An antibody Fv against the small subunit of molybdopterin converting factor

The target is the small subunit of molybdopterin converting factor from Acinetobacter.

Target sequence: MSEIRFEFYGRLASLADRPSIDLATTFPIRLQDALTHLAEQLPQIHDNLERCACAVGDQLVHRDLMIHEQMTIALLPPVTGG

Starting antibody, heavy chain (HC) and light chain (LC), each numbered sequentially: VH: EVKLEESGGGLVQPGGSMKLSCVASGIDISKNAISWVRQSPEKGLEWVAEIFDKADSLATHYAASVKGRFTISRDDSKSSVYLQMNNLRPEDTGIYYCTTLEYNLFFFKYWGQGTSLTVSS VL: DIVLTQSPASLAVSLGQRATISCRASESDSEFGFPLLNWFQQRPGQPPKLLIYAGSNLHSGVPARFSGSGSGTDFSLNIHPMEEDDTAMYFCQQLSFDGVTFGGGTKLEIK

Co-folded model of the target and the binder:
Amino acid sequence: MSEIRFEFYGRLASLADRPSIDLATTFPIRLQDALTHLAEQLPQIHDNLERCACAVGDQLVHRDLMIHEQMTIALLPPVTGG
Amino acid sequence: EVKLEESGGGLVQPGGSMKLSCVASGIDISKNAISWVRQSPEKGLEWVAEIFDKADSLATHYAASVKGRFTISRDDSKSSVYLQMNNLRPEDTGIYYCTTLEYNLFFFKYWGQGTSLTVSS
Amino acid sequence: DIVLTQSPASLAVSLGQRATISCRASESDSEFGFPLLNWFQQRPGQPPKLLIYAGSNLHSGVPARFSGSGSGTDFSLNIHPMEEDDTAMYFCQQLSFDGVTFGGGTKLEIK
Repeated sequence: MSEIRFEFYGRLASLADRPSIDLATTFPIRLQDALTHLAEQLPQIHDNLERCACAVGDQLVHRDLMIHEQMTIALLPPVTGG
Repeated sequence: EVKLEESGGGLVQPGGSMKLSCVASGIDISKNAISWVRQSPEKGLEWVAEIFDKADSLATHYAASVKGRFTISRDDSKSSVYLQMNNLRPEDTGIYYCTTLEYNLFFFKYWGQGTSLTVSS
Repeated sequence: DIVLTQSPASLAVSLGQRATISCRASESDSEFGFPLLNWFQQRPGQPPKLLIYAGSNLHSGVPARFSGSGSGTDFSLNIHPMEEDDTAMYFCQQLSFDGVTFGGGTKLEIK
């Protein structure tokens, strides 16, 4: 089964009570749609997922990204300026 | 059209106080994190303070240079954010902008025109 | 704290030529603590305006003659071809878990 791995950073890891989760899906899939499915599996962080950035490696990606194959996506909460 | 408008700046003596206002239109400010960024010839652009929305418990954060002296607050029913500045110093002189954070891509998206603060004897 | 050093402080470029502005971060991003290296334009009497986000992404409505490149600690903003409306101050900006910092700015003008 094809999967997207989501890694939780900062406070998201504590809120999700895990460092990562694998989302089973079929490709291609839009990143925003994958996040919608993730929020259904982890409803306790639904609002936090709407307010985070997504990165592949060291690059931020727009939620319109089309995902064509298994990859790992880092989920990054809003940063503090201070 | 999104507009942010700052007001409340002016001339104040060291040790004085001033309150800045930022009023938003064309955007639902209640769903936005808002920051104050100031600009001076000597220090350039400098982030000052931020306030998050309810989804992040209205959390506030401050630059070390203003912590304990400045207080950021919001009134979503008036589409407004405020910066209370106490014990002002000459180095607080500058143009103060309010700006919104784009959560998903981590950039300051909308900016006001700024309000000028001069702290001088 | 990350310090952003821009160079040059001032640059004059002929119409139609390439302008290149550099931004160097004092340290690289930590693992998945991504430095968001953004580029802003500020025309006289106006607030900053976003051009490039996350190193190389062109913000909506920004002309394609603007481009960003780089990674790690070294980043560049390129403007090609240079046009009269590009006379402005340019700032790099980092937003990270360690805070928000701006570069000192580069004044760009027509030669």

All structures and binding effects described here are computed predictions, not measurements.

Trial 1. Basically, HC E50L + HC F106L + LC F97I pushes predicted binding downward, so the starting antibody remains the incumbent. In it, E50 in CDR-H2 sits against target T80 and hydrogen-bonds to the backbone of G81. F106 in CDR-H3 lies against target A53, L76, P77 and P78, and LC F97 in CDR-L3 covers P77 and V79. The model can't place the three replacements reliably. Leucine at HC 50 can't make a side-chain hydrogen bond, which may contribute, but the three changes can't be separated.

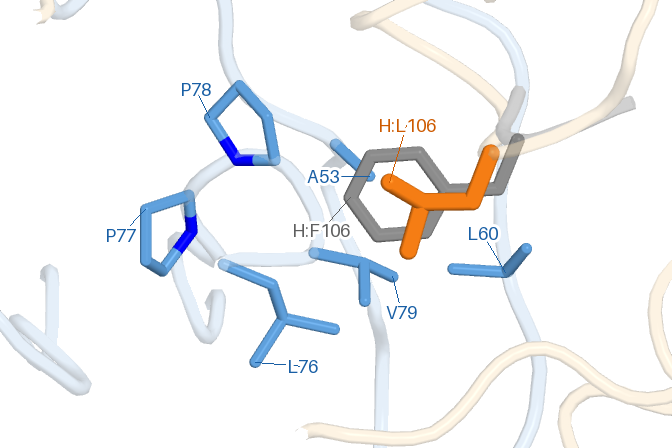
HC F106L near target A53, L60, L76, P77, P78 and V79, with the old side chain in gray, the new one in orange and the target's residues in blue. These views use one predicted model apiece and draw its polar contacts as dashes; some don't hold up in repeat predictions, and the text doesn't count them.

Trial 2. A change is made to the binder: HC K31E + HC D53Q + HC F106L. The predicted outcome for binding is a decline, and the incumbent stays. K31 in CDR-H1 only grazes target R51, while D53 in CDR-H2 forms a salt bridge with it. F106 fills the same patch of A53, L76, P77 and P78 as before. The new side chains have no dependable modelled position. Glutamine is neutral, so losing the charge pairing with R51 is a plausible part of the cost, though the shared blame can't be divided.

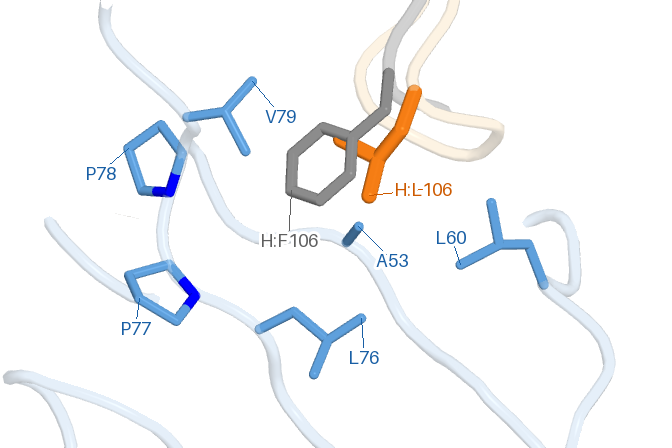
HC F106L, from the set with K31E and D53Q, beside target A53, L60, L76, P77, P78 and V79.

Trial 3. I'd call HC Y103N + HC F106P + LC Y53D a heavy loser for binding the target, as predicted; the incumbent stays. Y103 in CDR-H3 rests on target R51 and P78, next to F106 and its patch of A53, L76, P77 and P78. LC Y53, a framework residue, has no lasting target contact at this stage. The variant's interface isn't modelled with confidence. Two aromatic rings leave CDR-H3 together, which probably strips away much of the nonpolar contact, but no single change is isolated.

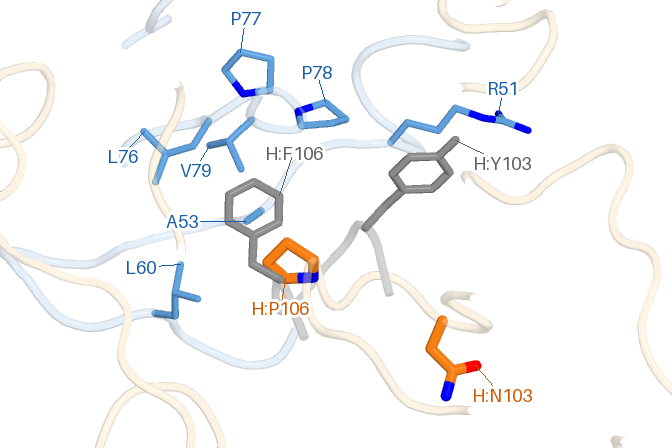
HC F106P and HC Y103N laid onto the earlier design's pose, near target R51, A53, L60, L76, P77, P78 and V79.

Trial 4. HC E50Q is predicted to be binding-neutral, and the incumbent is kept. E50 touches target T80 and hydrogen-bonds to the backbone of G81; Q50 instead hydrogen-bonds to the backbone of V79. Glutamine has no charge but can still hydrogen-bond, which suggests that a negative charge isn't essential at this position.

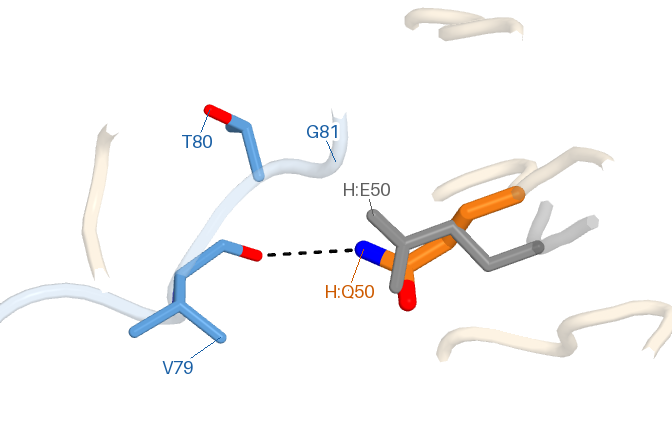
HC E50Q near target V79, T80 and G81.

Trial 5. Predicted binding with LC F97L holds at about the same level, so the incumbent is kept. F97 lies against target P77 and V79, while L97 keeps only P77. Elsewhere, HC A55 gains contact with D47, and LC G99 gains a backbone-to-backbone hydrogen bond with T80. Leucine is still nonpolar, which may be enough for this edge of the interface.

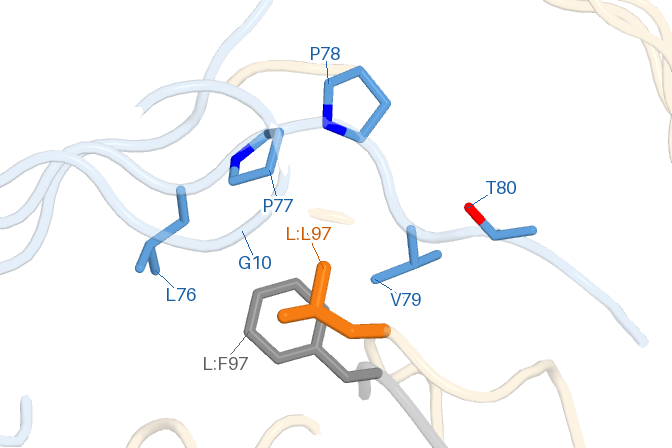
LC F97L near target G10, L76, P77, P78, V79 and T80.

Trial 6. Basically, LC L36F pushes predicted binding upward, and the design carrying it becomes the incumbent. L36 in CDR-L1 only brushes target L60. F36 rests firmly against both L60 and L76. The larger aromatic side chain likely covers more of this nonpolar surface, and because the change is made alone, the predicted gain belongs to it.

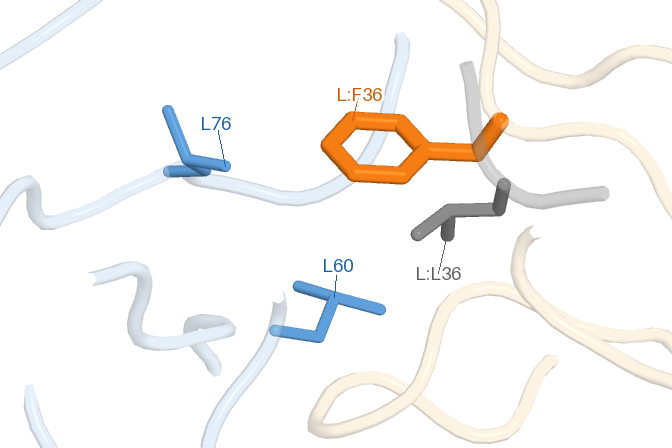
LC L36F beside target L60 and L76.

Trial 7. A change is made to the binder: HC L105M. The predicted outcome for binding is no real change, and the incumbent stays. L105 in CDR-H3 skims target L60, whereas M105 settles against L60 and H62. HC E50 also gains a hydrogen bond to T80 and LC V100 gains contact with it, while HC H61 loses its own contact there. The extra local contact doesn't translate into a better prediction, and the contacts don't say why.

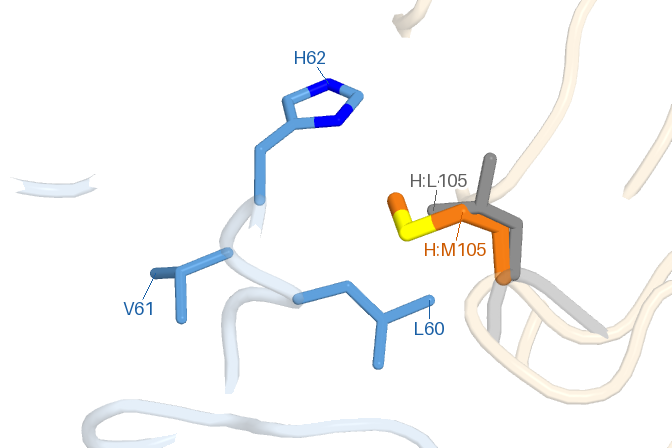
HC L105M near target L60, V61 and H62.

Trial 8. I'd call HC E50T a loser for binding the target, on prediction; the incumbent stays. In the incumbent, E50 hydrogen-bonds to the backbone of target G81. T50 touches T80 but has no modelled hydrogen bond. HC H61 also lets go of T80, and LC F32 of A74. Threonine is shorter than glutamate or glutamine, so it may lack the reach to replace the lost bond.

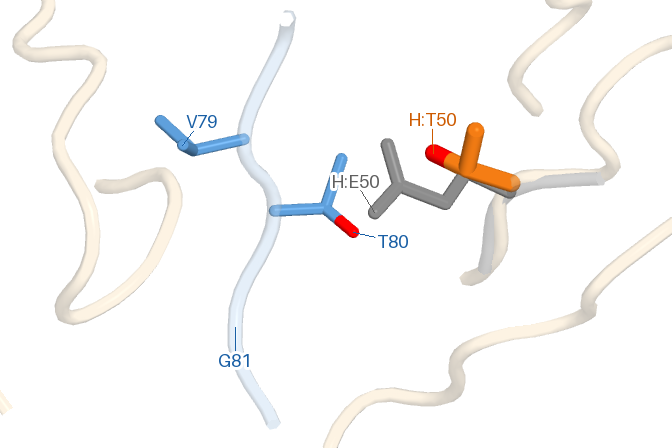
HC E50T near target V79, T80 and G81.

Trial 9. LC F32Y is a predicted loss for binding, and the incumbent stays. F32 in CDR-L1 lies against target Y9, A74 and L76, and Y32 keeps all three. LC F34 even gains L76, but LC E31 loses its hydrogen bond to the backbone of G10 and LC F97 loses P77. The added hydroxyl may suit this largely nonpolar pocket poorly, though the contacts at position 32 itself don't show a fault.

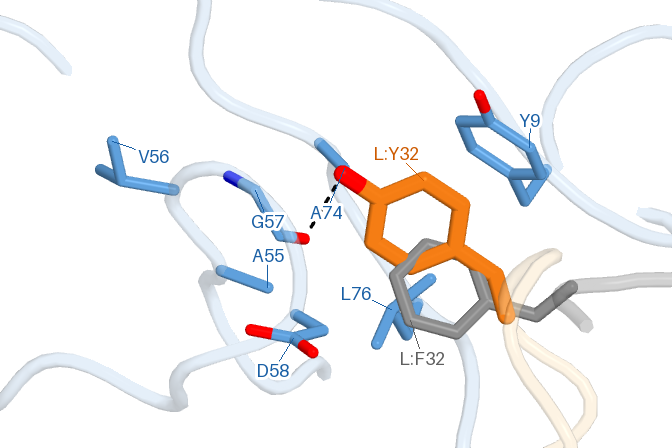
LC F32Y near target Y9, A55, V56, G57, D58, A74 and L76.

Trial 10. Predicted binding with HC D56S + HC L101I + HC N104H worsens sharply, so the incumbent stays. D56 in CDR-H2 grazes target N48 and P78 here, and L101 in CDR-H3 grazes P78. N104, also in CDR-H3, does more: it hydrogen-bonds to the backbone of E50 and C52 and rests against R63. No replacement has a trustworthy modelled pose. Losing the N104 hydrogen bonds could matter, but the set doesn't show which change is responsible.

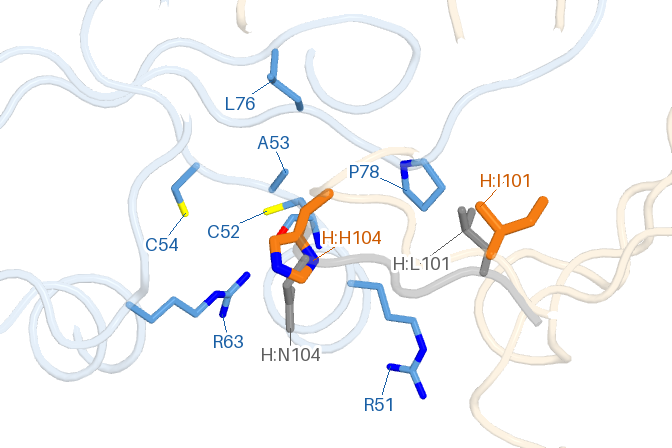
HC N104H and HC L101I laid onto the earlier design's pose, near target R51, C52, A53, C54, R63, L76 and P78.

Trial 11. Basically, HC N104A + HC L105P + HC F106R pushes predicted binding far downward, and the incumbent stays. The three neighbors in CDR-H3 begin with N104 bonded to the backbone of target E50 and C52, L105 skimming L60, and F106 against A53, L76, P77 and P78. The replacements can't be placed with confidence. Arginine brings a charge to a mostly nonpolar patch, a likely handicap, but the other two changes may share the cost.

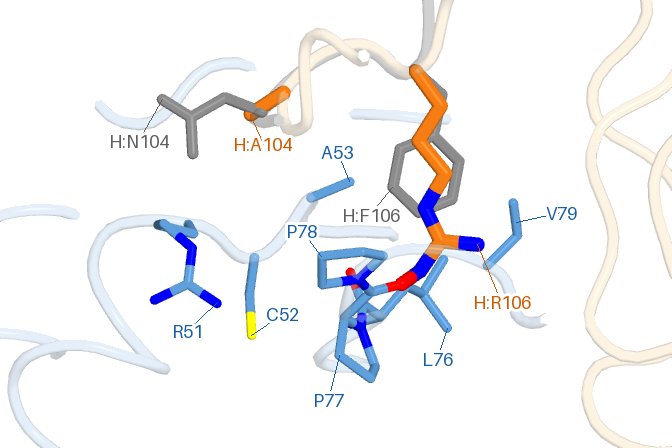
HC F106R and HC N104A near target R51, C52, A53, L76, P77, P78 and V79.

Trial 12. A change is made to the binder: HC N104Q + HC L105F + LC N57F. The predicted outcome for binding is an improvement, and this triple becomes the incumbent. Q104 gives up the hydrogen bonds to the backbone of target E50 and C52 but keeps its contact with R63. F105 covers L60, V61 and H62, where L105 only skimmed L60. LC F57, in CDR-L2, now grazes L60, where N57 had no lasting contact. HC E50 gains a hydrogen bond to T80 and LC F32 reaches A55; HC H61 loses T80, while LC L95 trades V79 for T80. The larger aromatic surface at HC 105 is a reasonable explanation, but the credit belongs to the set.

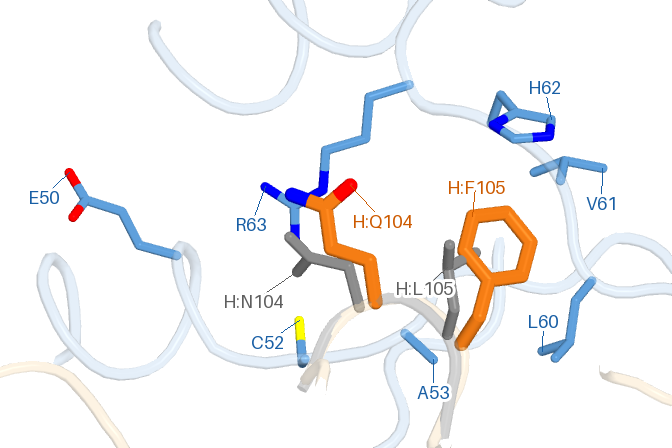
HC N104Q and HC L105F near target E50, C52, A53, L60, V61, H62 and R63.

Trial 13. I'd call LC E31Y a clear winner for binding the target, with a large predicted gain; it becomes the incumbent. E31 in CDR-L1 hydrogen-bonds to the backbone of target G10. Y31 instead hydrogen-bonds to the backbone of P77 and lies against P77 and V79. Around it, HC F52 gains V79, HC F106 gains C52, and HC Y103 gains a backbone-to-backbone hydrogen bond with C52. HC E50 loses its contacts with T80, and LC F32 loses A55. Tyrosine offers both an aromatic ring and a hydroxyl, which probably suits this site better than a charged side chain.

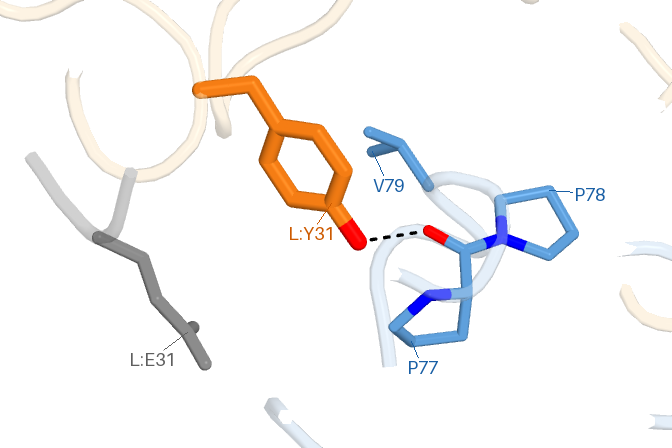
LC E31Y near target P77, P78 and V79, with the old binder laid onto the new pose.

Trial 14. HC D56E is predicted to be binding-neutral, so the incumbent is kept. D56 now forms a salt bridge with target R11. E56 gives that up for a hydrogen bond to N48 and contact with R51 and P78, while HC Y103 loses its backbone bond with C52 and HC F106 its contact there. The new contacts may offset the lost ones, since glutamate keeps the negative charge and adds length.

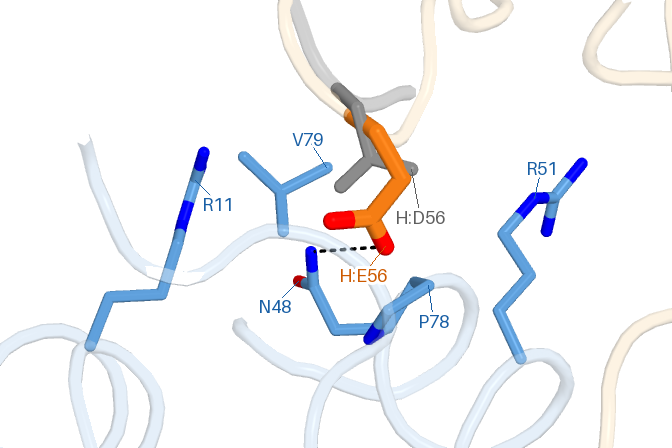
HC D56E near target R11, N48, R51, P78 and V79.

Trial 15. Predicted binding with LC L95H worsens greatly, and the incumbent stays. L95 in CDR-L3 rests on target V79, and H95 still does. HC W47 gains G81 and G82, and HC F106 gains L76, but HC F52 loses V79, HC H61 loses G81, and HC Y103 loses its backbone bond with C52. Histidine is more polar than leucine and may be a poorer partner for valine, though the contacts don't fully explain so large a drop.

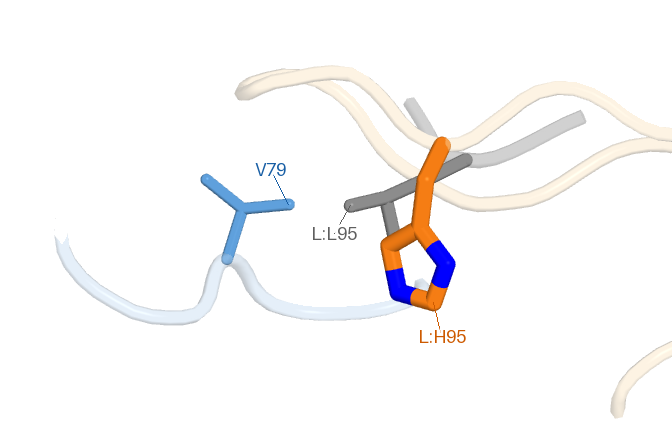
LC L95H beside target V79.

Trial 16. Basically, HC F106L + LC F32S + LC F97P pushes predicted binding far downward; the incumbent stays. F106 covers target C52, A53, P77 and P78, but L106 keeps only P78. LC F32 sits against Y9 and L76, while S32 merely grazes Y9. LC F97 and its proline replacement both make only light contact, around V79. HC F52 also loses V79, HC Y103 its backbone bond with C52, and LC P35 its contact with L60. Less nonpolar contact from two smaller side chains is a likely cause, with no way to rank the changes.

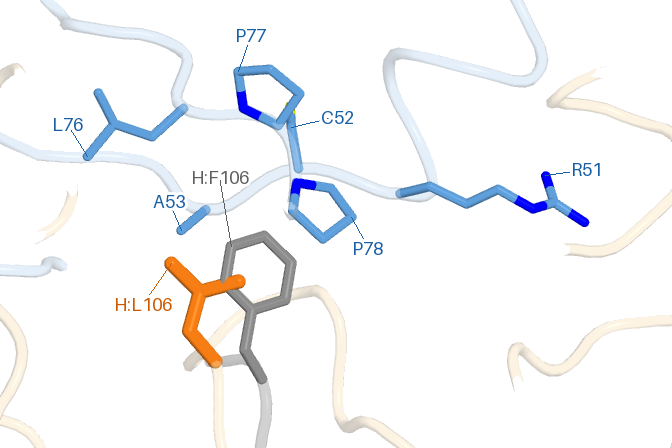
HC F106L near target R51, C52, A53, L76, P77 and P78.

Trial 17. A change is made to the binder: HC F52P + LC L95V + LC S96N. The predicted outcome for binding is a severe decline, and the incumbent stays. F52 in CDR-H2 lies against target P78, V79 and T80, and P52 holds none of them. LC V95 keeps V79, and LC N96 grazes it just as S96 did. HC D56 gains R51 and HC L58 gains R11, but HC A55 loses R51 and both HC Y103 and HC F106 lose C52. The missing aromatic ring at HC 52 is the most visible local loss, though the other changes can't be cleared.

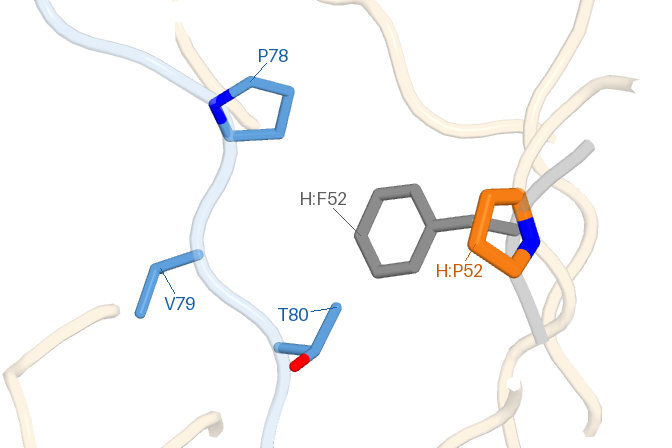
HC F52P near target P78, V79 and T80.

Trial 18. I'd call HC N32Q + HC D56E + LC L95H a loser for binding the target, as modelled, and the incumbent stays. Position 32 in CDR-H1 has no lasting target contact before or after. E56 keeps the salt bridge with target R11 and adds N48, R51 and P78. LC H95 only grazes V79, which L95 held more firmly. HC D53 gains contact with R51 and LC F32 with V79, while HC Y103 and HC F106 lose C52 and LC P35 loses L60. The weaker nonpolar contact at LC 95 may contribute, but the set doesn't prove it.

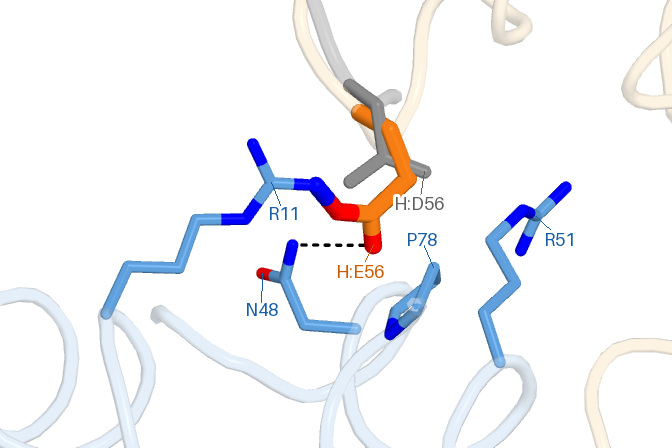
HC D56E near target R11, N48, R51 and P78.

The overall best is the design from trial 13, which combines LC L36F, HC N104Q + HC L105F + LC N57F, and LC E31Y. It is predicted to bind far better than the starting antibody.

Final sequence: VH: EVKLEESGGGLVQPGGSMKLSCVASGIDISKNAISWVRQSPEKGLEWVAEIFDKADSLATHYAASVKGRFTISRDDSKSSVYLQMNNLRPEDTGIYYCTTLEYQFFFFKYWGQGTSLTVSS VL: DIVLTQSPASLAVSLGQRATISCRASESDSYFGFPFLNWFQQRPGQPPKLLIYAGSFLHSGVPARFSGSGSGTDFSLNIHPMEEDDTAMYFCQQLSFDGVTFGGGTKLEIK

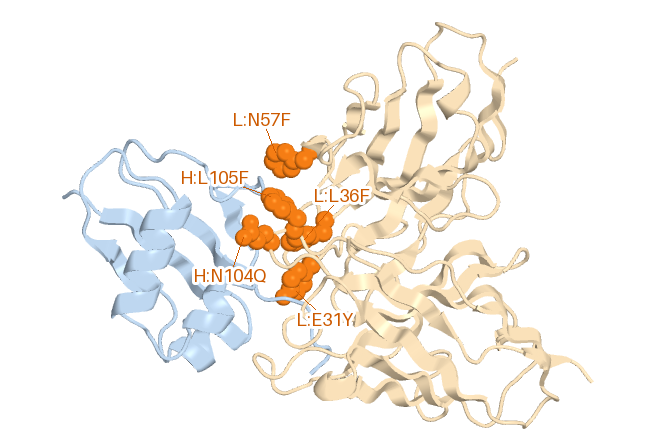
The whole final complex, with the target in pale blue, the binder in pale orange, and the side chains that differ from the start as orange spheres.

The predictions favor a binder that covers this target's nonpolar surface with aromatic side chains and answers its arginines with acids. On the light chain, position 36 wants phenylalanine against L60 and L76, and position 31 wants tyrosine against P77 and V79; both are supported by changes made alone. Position 32 favors phenylalanine over tyrosine, and position 95 favors leucine over histidine. Position 97 accepts leucine as well as phenylalanine.

On the heavy chain, F106 is best kept on its patch of A53, P77 and P78, and F52 on P78, V79 and T80. Every set that replaces either one is predicted to lose, but neither is tested alone. F105 appears useful against L60, V61 and H62, with its credit shared with Q104 and LC F57. Methionine at 105 changes little. Position 50 tolerates glutamine but not threonine, so a longer side chain that can hydrogen-bond looks safer there. An acid suits position 56, near R11, and either aspartate or glutamate will do. D53 is worth keeping opposite R51, although its replacement is tried only within a set.

What to avoid, then, is trading large nonpolar side chains at the center for small, polar or charged ones, and changing several CDR-H3 contacts at once without a variant that separates their effects.